# Antibody variants against a PDZ domain of human Multiple PDZ domain protein

Target PDZ domain: TIELQKKPGKGLGLSIVGKRNDTGVFVSDIVKGGIADADGRLMQGDQILMVNGEDVRNATQEAVAALLKCSLGTVTLEVGRIK

Starting antibody Fv: VH: QVQLVQSGAEVKKPGSSVKVSCKASGYNITDYVIHWVRQAPGQGLEWMGEIYHLIDDTDYNQRFKGRVTITADESTSTAYMELSSLRSEDTAVYYCARYEMPENGYHVIWGQGTLVTVSS VL: DIVMTQTPLSLSVTPGQPASISCRSSQSLVRIDGFTLLHWYLQKPGQSPQLLIYEASNRASGVPDRFSGSGSGTDFTLKISRVEAEDVGVYYCMQALELPDTFGQGTKLEIK

The predicted pose of the binder on its target:
Amino acid sequence: TIELQKKPGKGLGLSIVGKRNDTGVFVSDIVKGGIADADGRLMQGDQILMVNGEDVRNATQEAVAALLKCSLGTVTLEVGRIK
Amino acid sequence: QVQLVQSGAEVKKPGSSVKVSCKASGYNITDYVIHWVRQAPGQGLEWMGEIYHLIDDTDYNQRFKGRVTITADESTSTAYMELSSLRSEDTAVYYCARYEMPENGYHVIWGQGTLVTVSS
Amino acid sequence: DIVMTQTPLSLSVTPGQPASISCRSSQSLVRIDGFTLLHWYLQKPGQSPQLLIYEASNRASGVPDRFSGSGSGTDFTLKISRVEAEDVGVYYCMQALELPDTFGQGTKLEIK
């Protein structure tokens, strides 16, 4: 579990991707100097499993991106990592 | 800055194969979905397929009926598209493109294109 | 396959005047989670395509606000409020709802 604190007017510095006709939304890029980078726990290739208690294992990349954008203050992420 | 650099132009005979490469600089191509799109001279765009190497998932436009093979090599950060049994109508510029979603948006980077000419 | 039909196929516009391009899909592009998977690209002469509008109405990063997209279900419009010389090229709509991705035929925009 990772908690990140969004600042007013700033995103988490995170890019995601999911493939159509398959499950899973993954971290594709972490913006240098952004909130996620400064925290240091997320890695490219991590699967996003939960966003603020909402299970997103089967969500689309568009839905996860919207959820991340609309979240205010503390954003709690649960991620899975393959190796 | 992220760039996709494709291999150079090729001239091929009907019945042969071509393999176009697409190399990411600065990032590992396997962390993104890579699309392949072609454009015949003076014509529109045609989607050929996509690969997400991280999860070993590849999809193809069925129009090509197994003539297309899309792969990626993590160690060289390079994606490949191979088109076999070439015909004159396969003459086109072949593009690779990478996309990702920065928070509730789309970001798409295209390669410079590779002209493949199929002629006798 | 979802068929994408663009009109007009060619458009000649005086600089400073508006332009409008229509795109119609053979079926609704609204996905069950509510997102509309219709995108617009511009291919300037001699260049690779570039994303202009995603999800029917959102401008991609760096795209001037004179570009706007609208539409519902199967019927979509790209508008340029004031055409500039740099807007010359071919405009494509594309659906990403169902594999394979499919593009409209393209609309060539020229300056009078």

The site spans the target's Leu14–Val17 strand, a neighbouring surface around Phe26, a loop bearing Lys19 and Arg20, and the Gln61–Lys69 helix. Antibody residues are labelled heavy or light and numbered sequentially along each chain. All complexes are modelled, so structures and binding outcomes are predictions, not measurements.

## 1. Heavy Asp31Tyr and Asn104Asp, light Arg31Asn

Predicted binding is improved, and this variant becomes the running best. Heavy Tyr31 rests against target Gln44 and Gly45, extending aspartate's marginal contact. Heavy Asp104 stays against target Lys69, now with a complementary charge. Light Asn31 hydrogen-bonds to target Glu62 where arginine forms a salt bridge. No single swap can take the credit.

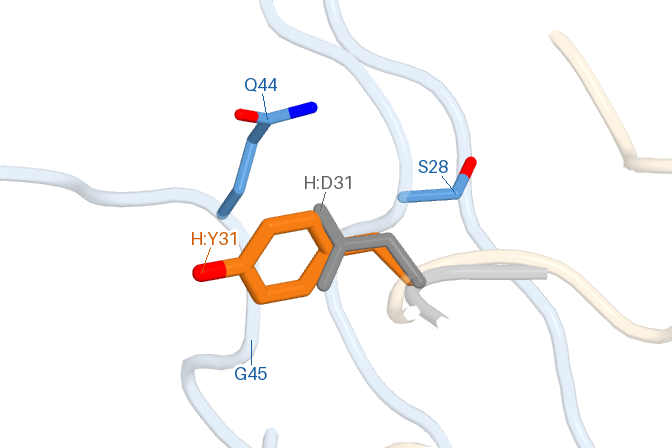
Heavy Asp31Tyr, with the old side chain gray, the new one orange, and target Ser28, Gln44 and Gly45 blue. Each close-up shows one of several predicted models, with close polar atoms joined by dashes; only those that persist from model to model count as bonds in the text.

## 2. Heavy Glu103Tyr and Asp104Glu, light Asn31Tyr

The predicted loss is large. In the running best, heavy Glu103 pairs with target Lys6 and bonds to the backbone of target Leu12 and Leu14, while light Asn31 bonds to target Glu62. Bulky rings may disrupt these contacts, but the variant cannot be placed reliably enough to tell.

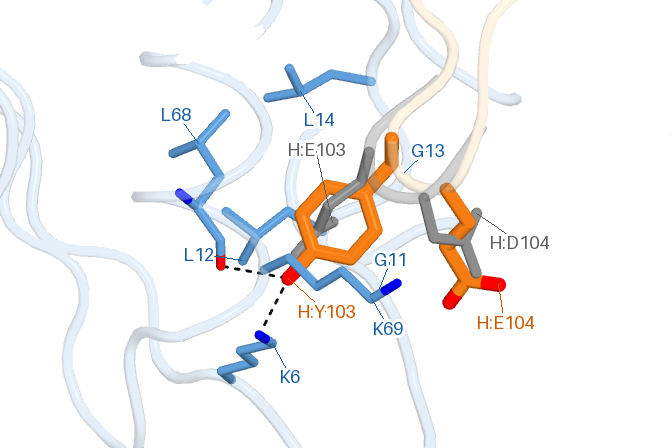
Heavy Glu103Tyr and Asp104Glu with target Lys6, Leu12, Leu14 and Lys69.

## 3. Heavy Tyr31Thr and Asp57Gln, light Glu55Asn

The modelled interaction gets weaker. Heavy Thr31 gains a backbone hydrogen bond to target Ser28 but leaves target Gly45, and heavy Gln57 loses the salt bridge to target Lys19. These losses may outweigh removing light Glu55's charge from beside target Glu62.

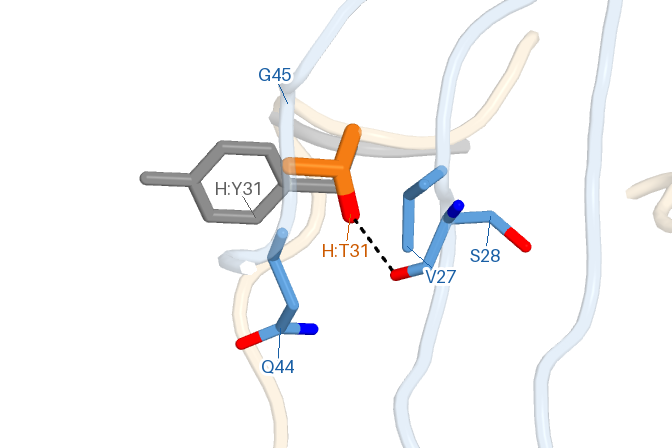
Heavy Tyr31Thr beside target Ser28, Gln44 and Gly45.

## 4. Heavy Tyr31Phe, Met101Thr and Glu103Asp

This variant is probably inferior by the score. Heavy Phe31 keeps tyrosine's packing, and both other positions keep their backbone bonds. Shorter reach may be the cost: heavy Thr101 loses methionine's contact with target Gln61, Glu62 and Ala65, and heavy Asp103 no longer pairs with target Lys6.

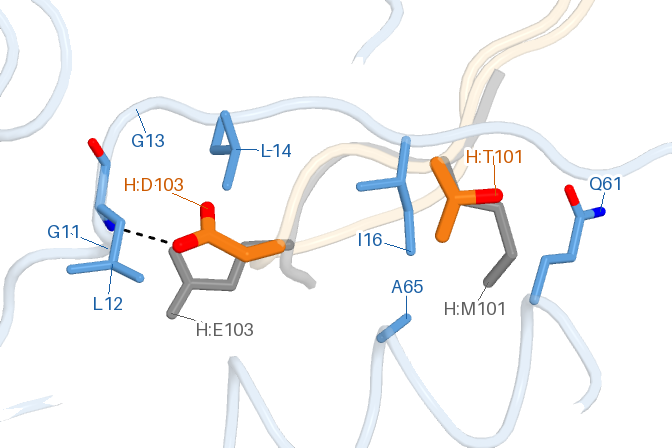
Heavy Glu103Asp and Met101Thr with target Leu12, Leu14, Ile16 and Ala65.

## 5. Light Asn31Met

Predicted binding is probably reduced. Methionine lies against target Thr60 but cannot donate asparagine's hydrogen bond to target Glu62, suggesting that a polar group suits this spot. Elsewhere, heavy Asp104 gains a salt bridge and heavy Asp57 loses one.

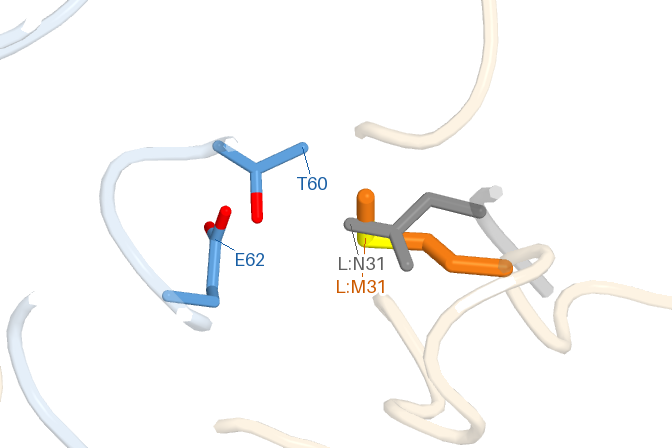
Light Asn31Met beside target Thr60 and Glu62.

## 6. Heavy Ile55Trp and Tyr99Gln

The variant is predicted to bind more weakly. Heavy Trp55 keeps isoleucine's contact with target Phe26 and spreads onto target Gly18, Lys19 and Asp22, while heavy position 99 stays peripheral. Heavy Glu50 loses its salt bridge to target Lys19, so the larger ring may disturb existing charge pairing.

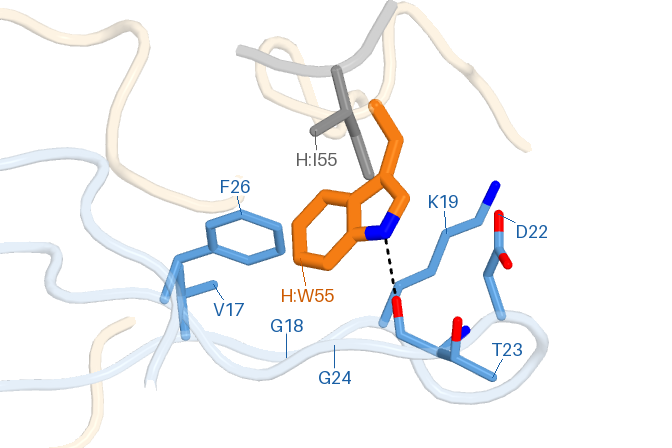
Heavy Ile55Trp with target Lys19, Asp22, Thr23 and Phe26.

## 7. Heavy Asp57Thr and Glu103Thr

Predicted binding is essentially unchanged, and the running best stays. Salt bridges to target Lys19 and Lys6 disappear. However, heavy Thr57 still touches target Lys19, and heavy Thr103 keeps the backbone bond to target Leu14 while packing against it, which may compensate.

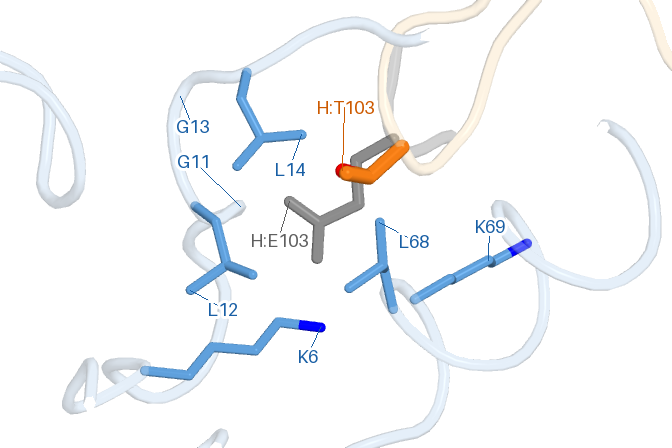
Heavy Glu103Thr with target Lys6, Leu14 and Leu68.

## 8. Heavy Glu50Gln, Glu100Arg and Glu103Leu

The variant is about level by the score and is not kept. Heavy Gln50 loses the salt bridges to target Lys19 and Arg20, while heavy Arg100 leaves target Ser28 to pair with target Glu62. Heavy Leu103 exchanges polar bonds for hydrophobic contact with target Leu14, Ile16 and Leu68. Gains and losses appear to cancel.

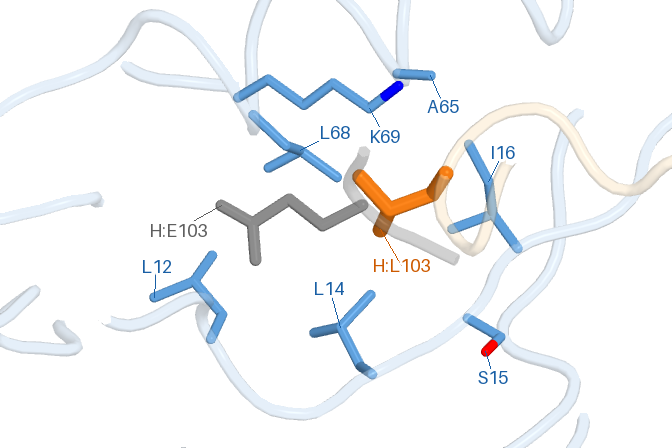
Heavy Glu103Leu among target Leu14, Ile16, Ala65 and Leu68.

## 9. Heavy Tyr32Thr, light Asn31Gln

The modelled interaction holds steady, and neither swap is retained. Heavy Thr32 loses tyrosine's hold on target Ser28, but heavy Tyr27 takes over those contacts, perhaps masking the loss. Light Gln31 preserves the hydrogen bond to target Glu62 and also bonds to target Thr60.

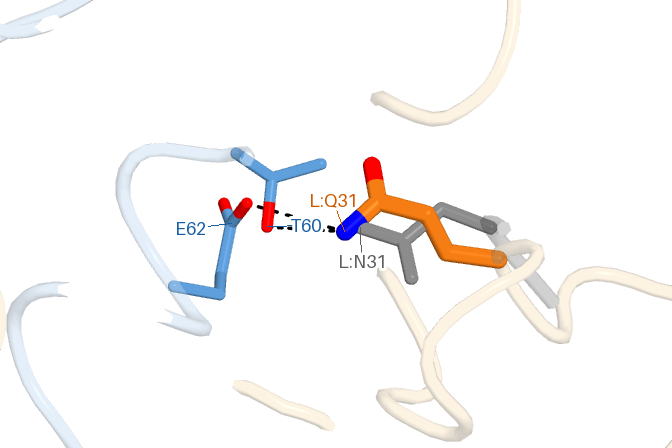
Light Asn31Gln beside target Thr60 and Glu62.

## 10. Heavy Tyr31Asp and Met101Asp

Predicted binding is sharply reduced, and no dependable bound arrangement emerges. The swaps remove a ring lying on target Gln44 and Gly45 and a methionine lying on the target helix. Placing an acid near target Glu62 is a plausible further penalty.

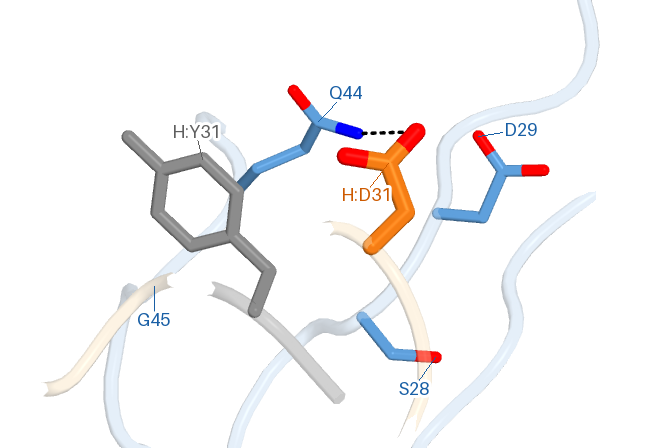
Heavy Tyr31Asp with target Ser28, Asp29, Gln44 and Gly45.

## 11. Heavy Val33Ile

A slight predicted gain makes this the running best. Isoleucine retains valine's contact with target Val17 and also reaches target Lys19. Its extra carbon probably fills a little space beside the lysine.

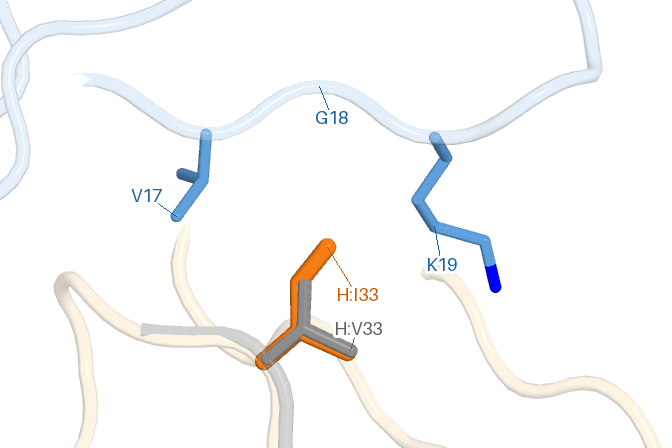
Heavy Val33Ile beside target Val17, Gly18 and Lys19.

## 12. Light Leu37Tyr

The modelled interaction weakens. Tyrosine touches target Glu62, as leucine does, and adds hydrogen bonds to it and to target Thr60. Light Asn31 and Asp33 each lose a bond to that patch, suggesting competition for the same partners. Heavy Asp57 also loses its salt bridge.

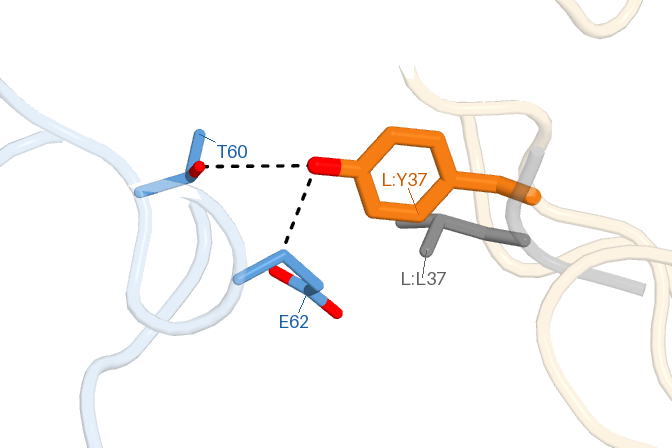
Light Leu37Tyr with target Thr60 and Glu62.

## 13. Heavy Tyr99Thr, light Ile32His

This variant is predicted to bind more tightly and becomes the running best. Where isoleucine only grazes target Thr60, light His32 sits against it and hydrogen-bonds to target Asp22. Heavy position 99 makes little contact either way, and heavy Asp104 gains a salt bridge to target Lys69. Histidine plausibly suits this polar patch, though the swaps are not tested separately.

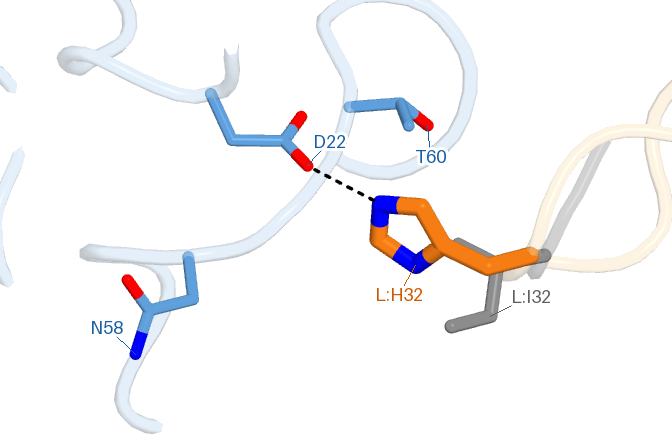
Light Ile32His with target Asp22, Asn58 and Thr60.

## 14. Heavy Glu103Ser

There is a slight predicted loss. Serine touches target Leu68 but gives up glutamate's salt bridge to target Lys6 and its bonds to the target's Leu12–Leu14 backbone. The contacts do not explain why the cost is so small.

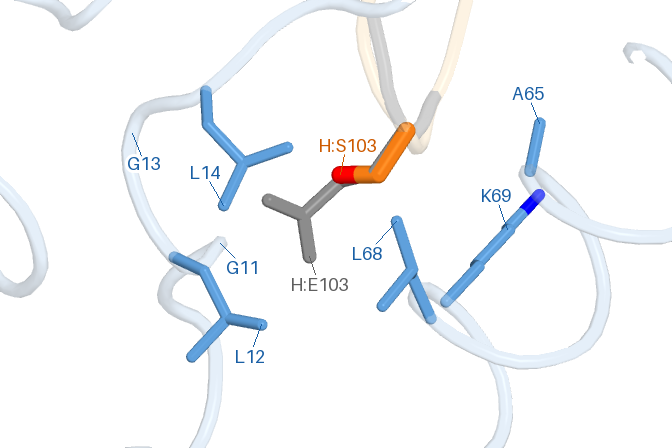
Heavy Glu103Ser with target Leu12, Gly13, Leu14 and Leu68.

## 15. Heavy Tyr52Phe

Predicted binding is about the same, so tyrosine stays. Both rings lie against target Val17, Lys19 and Phe26, suggesting that the hydroxyl contributes little.

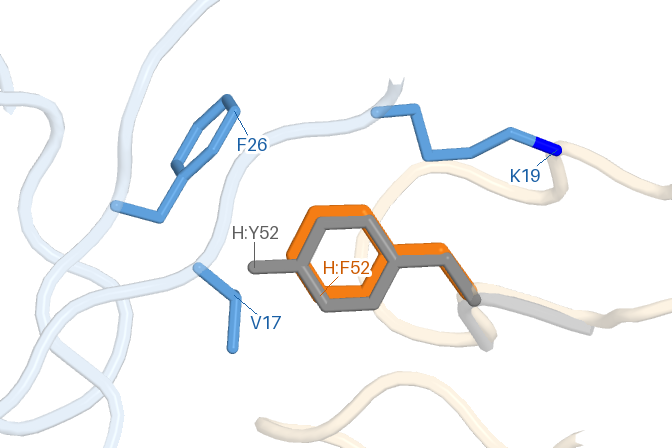
Heavy Tyr52Phe beside target Val17, Lys19 and Phe26.

## 16. Heavy Ile55Arg, light Glu55Lys and Ala96Asp

The variant roughly ties by the score and is set aside. Heavy Arg55 stays on target Phe26 and pairs with target Asp22, light Lys55 removes a like charge near target Glu62, and light Asp96 keeps the backbone bond to target Arg20. Losing heavy Glu103's backbone bond to target Leu14 may offset the better charge matching.

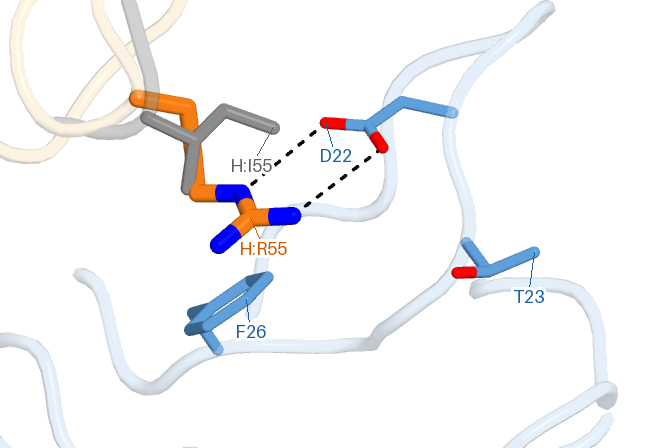
Heavy Ile55Arg with target Asp22, Thr23 and Phe26.

## 17. Heavy Asp57Glu and Asp59Tyr, light Glu55Tyr

Predicted binding is reduced. Both new heavy residues hydrogen-bond to target Asn21, but neither retains its aspartate's salt bridge to target Lys19. Light Tyr55's new bond to target Glu62 apparently fails to compensate, and light His32 also loses its bond to target Asp22.

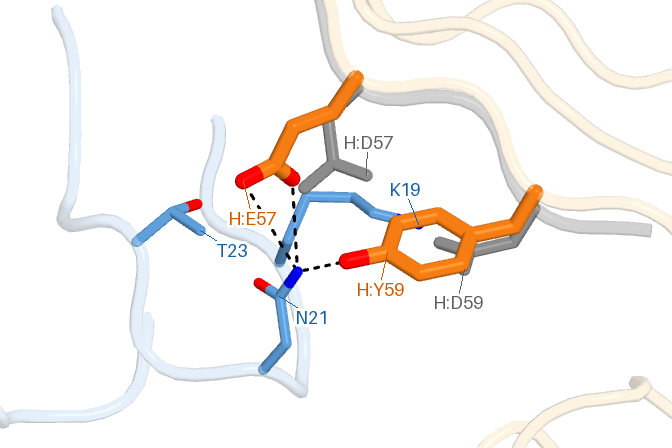
Heavy Asp57Glu and Asp59Tyr with target Lys19, Asn21 and Thr23.

## The overall best design

Variant 13 is the best overall, far superior to the start by the score. It carries heavy Asp31Tyr, Val33Ile, Tyr99Thr and Asn104Asp, with light Arg31Asn and Ile32His.

Final antibody Fv: VH: QVQLVQSGAEVKKPGSSVKVSCKASGYNITYYIIHWVRQAPGQGLEWMGEIYHLIDDTDYNQRFKGRVTITADESTSTAYMELSSLRSEDTAVYYCARTEMPEDGYHVIWGQGTLVTVSS VL: DIVMTQTPLSLSVTPGQPASISCRSSQSLVNHDGFTLLHWYLQKPGQSPQLLIYEASNRASGVPDRFSGSGSGTDFTLKISRVEAEDVGVYYCMQALELPDTFGQGTKLEIK

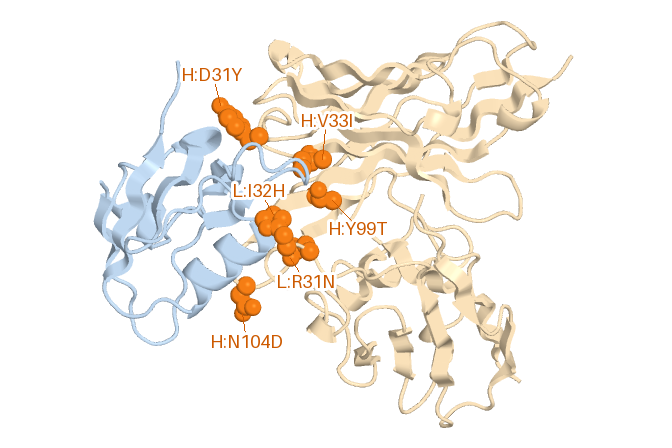
The final complex, with the target pale blue, the antibody pale orange, and side chains that differ from the start as orange spheres.

## What this target wants from a binder

The predictions favor a heavy CDR3 that pairs its backbone with target Leu14 and Ile16, with a long nonpolar side chain at heavy 101 and an acid at heavy 104 facing target Lys69. Glutamate suits heavy 103, though threonine and leucine are tolerated alongside other swaps.

Aromatic rings at heavy 31 and 52 and isoleucine at heavy 33 cover the surface around target Val17, Phe26 and Gly45. Acids at heavy 50, 57 and 59 and light 101 complement target Lys19 and Arg20, although some of these salt bridges can be traded away. An amide at light 31 suits target Glu62, and histidine at light 32 fits between target Asp22 and Thr60.

The models argue against tyrosine at light 37 and probably methionine at light 31. They also disfavor the combinations that shorten heavy Met101 or put large rings at heavy 55, 59 or 103. New contacts appear most useful when they leave neighbouring ones intact.